Interviewer: What is the target, and where is the site?

Designer: It is ribosome-binding factor A from Bacteroidota. The site takes in helices, strands and nearby loops, and the binder is an 89-residue minibinder. All structures and outcomes here are computed predictions, so real binding may differ.

Interviewer: The target sequence is: MQEGKRQKQVAGLIQEEVNDVFRRLGMSMMDGGMVSVSSVKITPDLLEARIYLSFFQVADPKATMKKINERAWEIKRDLAARIKTQVRRMPELRFFYDDTLDHVFKMENIFDQIKKDDEAREQGEGTNEEGEKENT

The starting binder is: HSGLSLDEQIEIARSAFYTSYMLYKNGLLSAKEAYELAKDVLRDLGLEKILEKMEKHGLTVENFKSGFKNNPYSREIFEIVMKKFRKLQ

Each variant makes substitutions in the best binder so far, the template. The start has no reliable pose, so its S66 has no assignable contacts. What is the predicted effect of S66T on binding?

Designer: None. The extra methyl group in this loop leaves the pose unresolved, and the start remains the template.

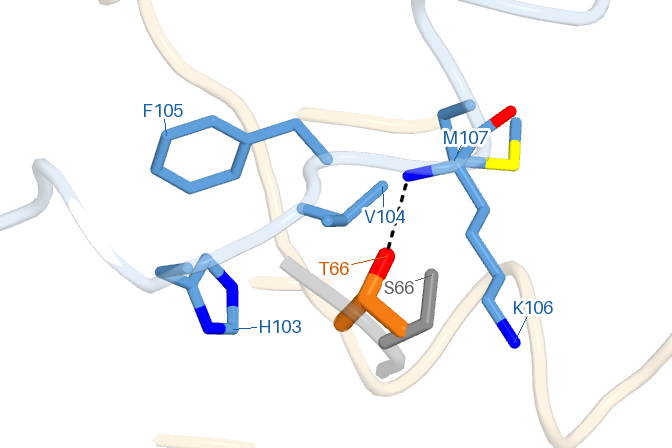
S66T, with the old side chain gray, the new one orange, and target residues H103 to M107 blue. Only one of the repeated predictions is pictured each time, with dashes for its possible hydrogen bonds; the text counts only contacts that most of the models share.

Interviewer: Judge I10R with K25R, both in helix 1 and without known partners: does binding drop?

Designer: No, it is predicted to hold steady. The binder still has no dependable placement, and neither arginine is kept.

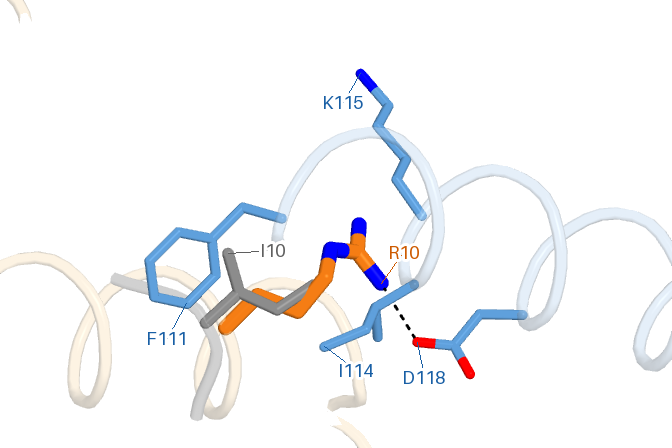
I10R with target F111, I114, K115 and D118.

Interviewer: Could M22S, at another unplaced helix 1 position, cost the binder some grip?

Designer: No, the expected grip stays about the same. With the pose still uncertain, this says little about the position, and methionine stays.

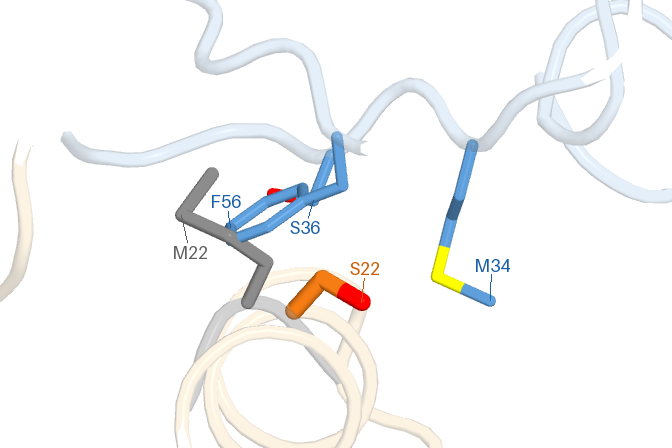
M22S with target M34, S36 and F56.

Interviewer: S5T and L28F change two loop residues with no defined contacts. True or false: this variant binds less well than the template.

Designer: False; it is predicted to bind far better, and a credible pose appears. Binder F28 lies against target R23, S28 and M29, while binder T5 finds no consistent partner. The broad ring plausibly anchors the complex, though neither substitution is tested alone. Both enter the template.

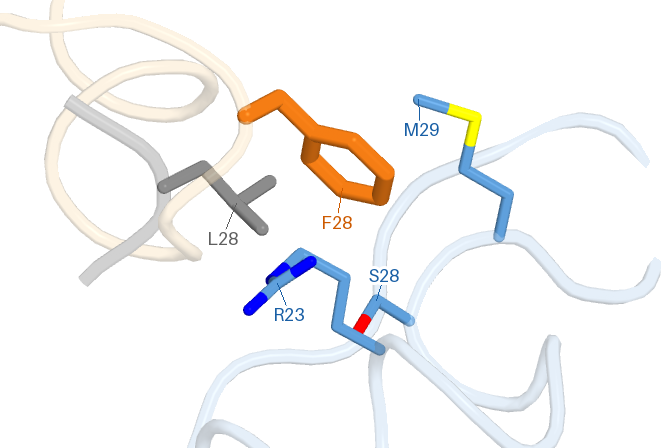
L28F with target R23, S28 and M29.

Interviewer: Binder K65, in a loop, touches target V104, and binder F78, in helix 4, covers target G33, M34, F56 and Q57. With K65Y and F78H, would the complex be more or less stable?

Designer: Far less stable, as modelled. The tyrosine still meets target V104. The histidine hydrogen-bonds to the target's G32 backbone but leaves G33 and M34. A polar ring may suit this greasy patch poorly, though either substitution could be responsible.

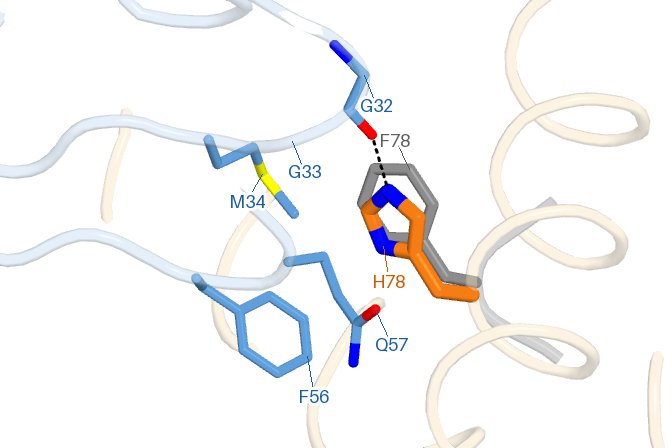
F78H with target G32, G33, M34, F56 and Q57.

Interviewer: Binder L6, in helix 1, rests on target I114, K115 and D118, while loop residue N70 grazes target Q57. Give me a verdict on the predicted effect of L6P with N70H.

Designer: Decline, and a large one. The histidine reaches target L101, but the proline only brushes target D118. Lost leucine packing, or proline disturbing the helix, may outweigh the added contact.

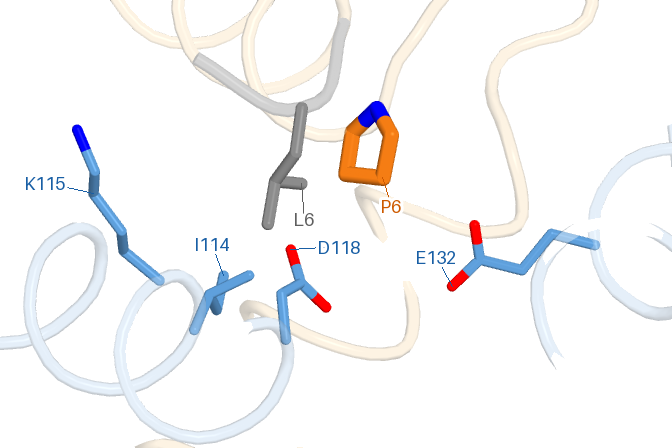
L6P with target I114, K115, D118 and E132.

Interviewer: Binder H57, in helix 3, touches target Q113 and I114 and hydrogen-bonds to D117. Judge H57R: does binding drop?

Designer: Yes, predicted binding drops sharply. Arginine forms a salt bridge with target D117 but leaves I114, and the neighboring binder loop loses contacts with target V104, M107 and I110. Histidine's compact fit seems worth more than the charge pair.

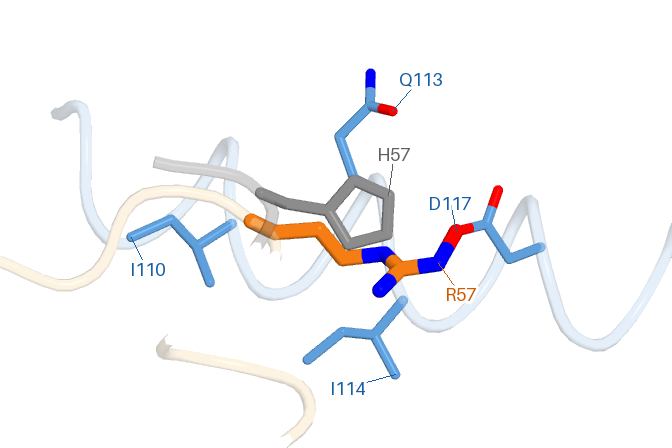
H57R with target I110, Q113, I114 and D117.

Interviewer: Binder G67, in that loop, only skims target D102 and V104. Could G67S loosen the grip?

Designer: No, the modelled grip tightens. Serine hydrogen-bonds to target E108 and the V104 backbone, and binder F68 gains a backbone-to-backbone hydrogen bond with target D102. The small hydroxyl probably fastens the two loops together. This becomes the template.

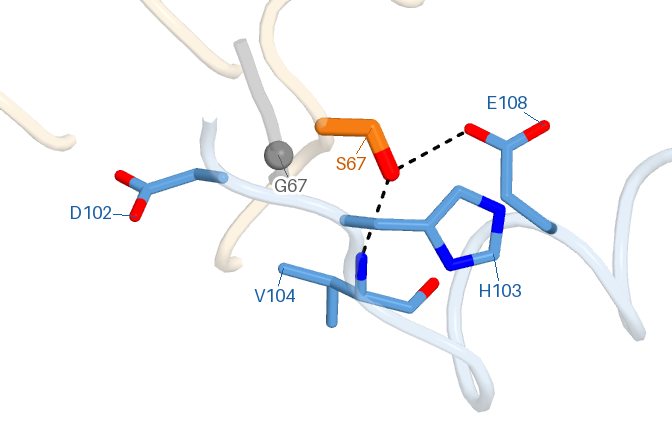
G67S with target D102, H103, V104 and E108.

Interviewer: Binder M22 now sits against target M34. True or false: M22L weakens binding.

Designer: False; it is expected to bind about as well. Leucine reaches both M34 and F56 on the target, but binder T19 loses its own contact with F56. That may be an even trade, and the template is unchanged.

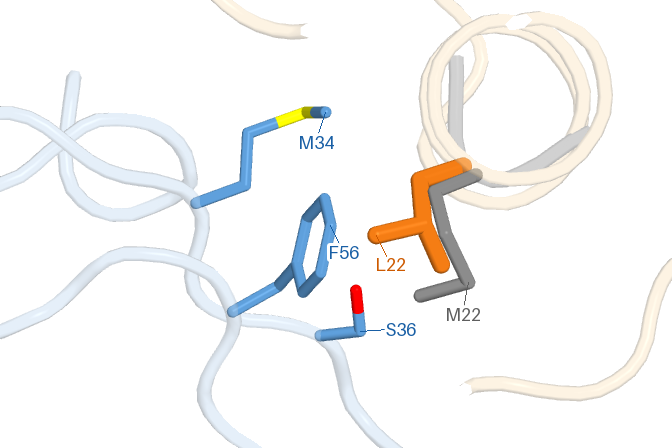
M22L with target M34, S36 and F56.

Interviewer: Suppose M22L comes with S74T and E76K in helix 4. The methionine touches target M34, the serine grazes target Q57, and the glutamate has no regular partner. Is the complex more or less stable?

Designer: More stable, by prediction. Leucine again spans target M34 and F56, threonine also meets F56, and lysine makes no lasting contact. Since M22L alone changes little, the gain seems to need at least one of the others, perhaps threonine's methyl against the ring. All three join the template.

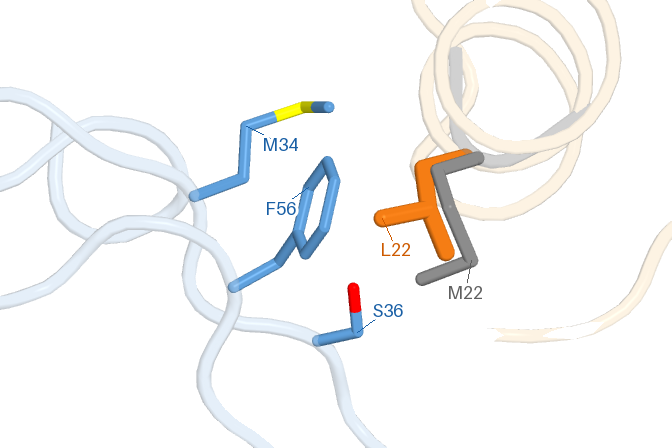
M22L in the triple variant, with target M34, S36 and F56.

Interviewer: In helix 3, binder K53 touches target I114 near the like-charged R121, and binder M54 nestles among target M107, I110, F111 and I114. Binder S67 has its two hydrogen bonds. A verdict on K53R, M54G and S67P together?

Designer: Decline, predicted to be steep. Arginine gains a salt bridge with target D118, but glycine scarcely reaches the hydrophobic face, and proline trades both hydrogen bonds for contact with target F105. Either loss could explain it.

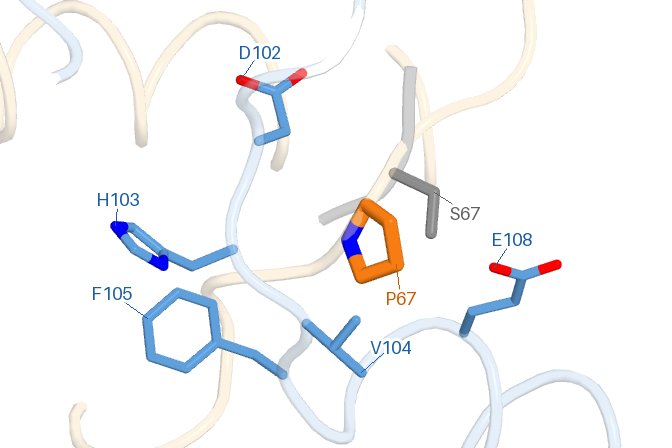
S67P with target D102 to F105 and E108.

Interviewer: Beside the hydrogen-bonding S67, binder F68 touches target F56 and L101 and pairs with the D102 backbone. Judge S67K with F68Y: does binding fall?

Designer: Yes, computed binding falls a long way. Lysine lies against target F105 and E108 without serine's hydrogen bonds, and tyrosine retains only target F56. This loop may have little room for larger side chains, though the two effects cannot be separated.

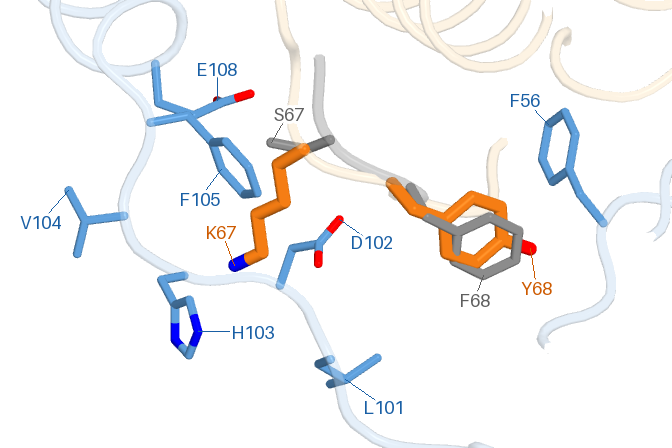
S67K and F68Y with target F56, L101 to F105 and E108.

Interviewer: Binder L22 spans target M34 and F56, and binder R75, in helix 4, hydrogen-bonds to the backbones of target G32 and Q57. Could L22V with R75M cost some grip?

Designer: Yes, the predicted grip loosens greatly. Valine reaches only target M34, and methionine just brushes target Q57. The earlier binder M22 also missed target F56 at no evident cost, so I suspect the lost arginine hydrogen bonds, although valine also suits helices less well.

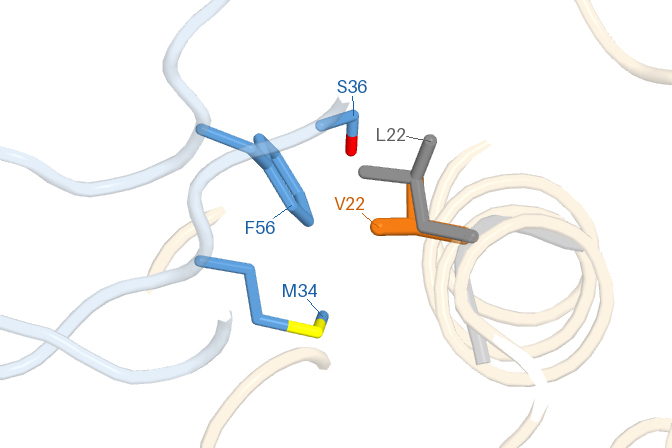
L22V with target M34, S36 and F56.

Interviewer: Binder F28 covers target R23, S28 and M29, and binder K65 touches target V104. True or false: with F28M and K65H, binding falls short of the template's.

Designer: True, it is predicted to bind far less well. Methionine misses target S28, while histidine still touches target V104. Hydrogen bonds from other binder residues to target R23, D102 and V104 disappear, suggesting that both contact regions shift.

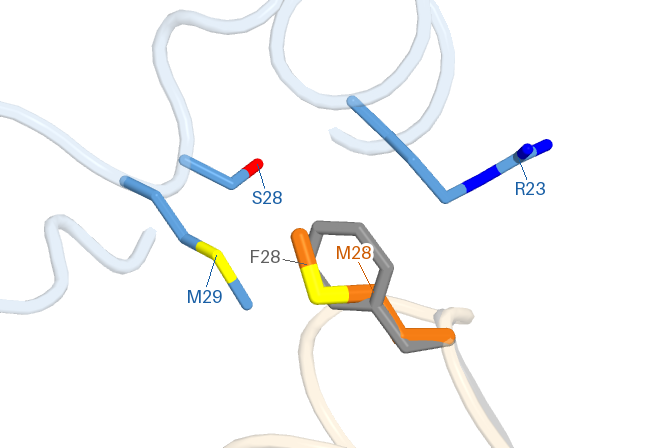
F28M with target R23, S28 and M29.

Interviewer: Binder R14, in helix 1, forms a salt bridge with target E108 and leans on F111. Would R14L make the complex more or less stable?

Designer: Much less stable, as modelled. Leucine keeps target F111 but cannot pair with E108, and the binder loop loses its hydrogen bonds to the target's D102 and V104 backbones. The arginine probably supports that whole polar network.

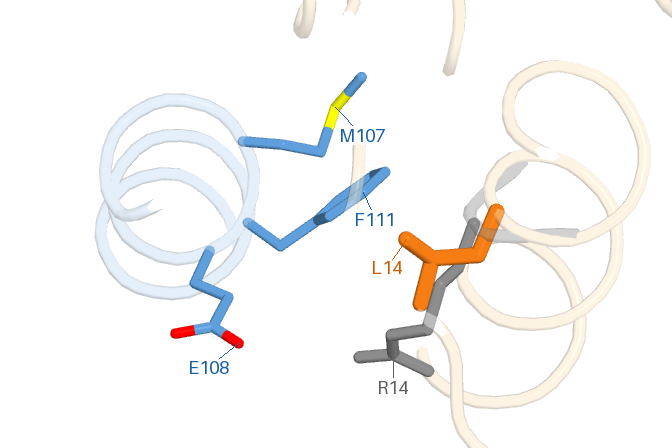
R14L with target M107, E108 and F111.

Interviewer: Binder L6 rests on target I114, K115 and D118; binder L23, also in helix 1, skims target M29 and M34; binder F68 holds target F56, L101 and D102. Sum up L6M, L23S and F68L.

Designer: Decline, a severe one in the prediction. The binder no longer has a reliable pose, so there are no contacts to show which substitution matters.

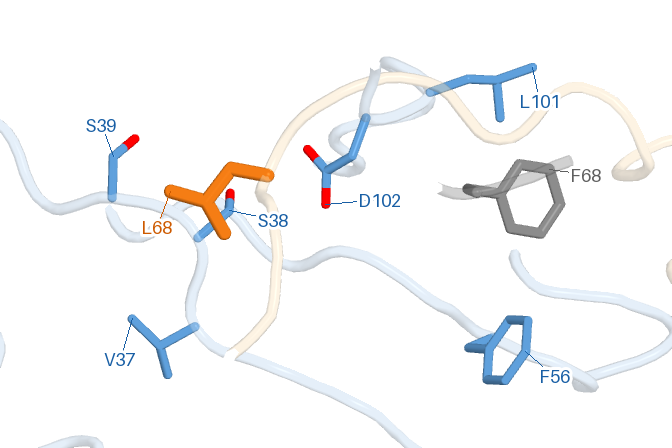
F68L laid onto the template's pose, with target V37, S38, S39, F56, L101 and D102.

Interviewer: In helix 1, binder Y18 touches target F56 and D102, and binder L22 touches target M34 and F56. Judge Y18F with L22S: does binding drop?

Designer: Yes, it is expected to drop heavily. Phenylalanine loses target D102, serine keeps only target M34, and binder S67 loses its bond to the target's V104 backbone. The missing tyrosine hydroxyl and thinner hydrophobic cover may both contribute.

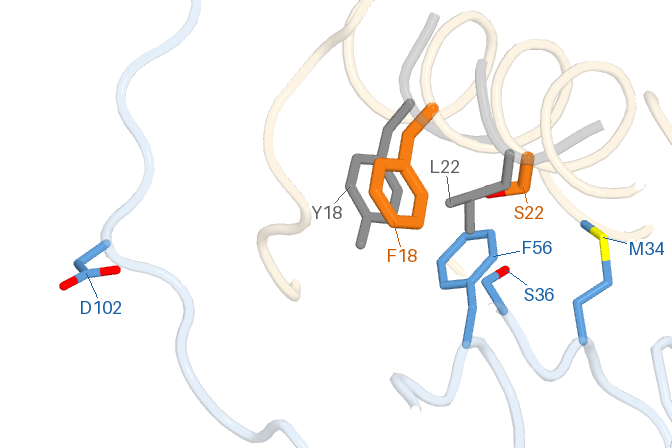
L22S and Y18F with target M34, S36, F56 and D102.

Interviewer: Which design comes out best overall?

Designer: The template carrying S5T, M22L, L28F, G67S, S74T and E76K. It is predicted to bind far better than the start, with a confidently modelled interface. Its sequence is: HSGLTLDEQIEIARSAFYTSYLLYKNGFLSAKEAYELAKDVLRDLGLEKILEKMEKHGLTVENFKSSFKNNPYTRKIFEIVMKKFRKLQ

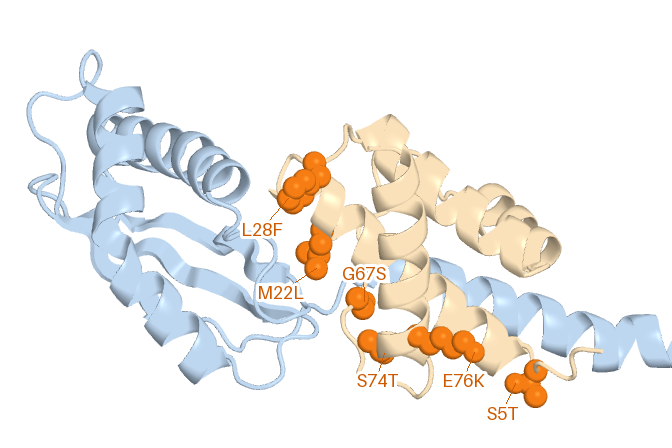
The final complex, with the target pale blue, the binder pale orange, and side chains that differ from the start as orange spheres.

Interviewer: What does this target want from a binder?

Designer: The predictions favor hydrophobic cover in three places. Binder L6, I10, M54 and L59 line the target helix bearing M107, I110, F111 and I114. Binder Y18, L22, F68, T74 and F78 surround target F56, with the leucine and F78 also covering target M34. An aromatic ring at binder position 28 lies across target R23, S28 and M29.

They also favor well-fitted polar residues on the binder: arginine at 14 and serine at 67 for target E108 and the adjoining loop, and histidine at 57 for target I114 and D117. Single substitutions support those three, while the case for arginine at 75 and the aromatic rings rests on combined changes.

They disfavor removing the charge at binder position 14 or trading close packing for a salt bridge at 57. Less certainly, they argue against proline or glycine at the helical packing positions, polar replacements around target F56, and bulkier residues at binder positions 67 and 68.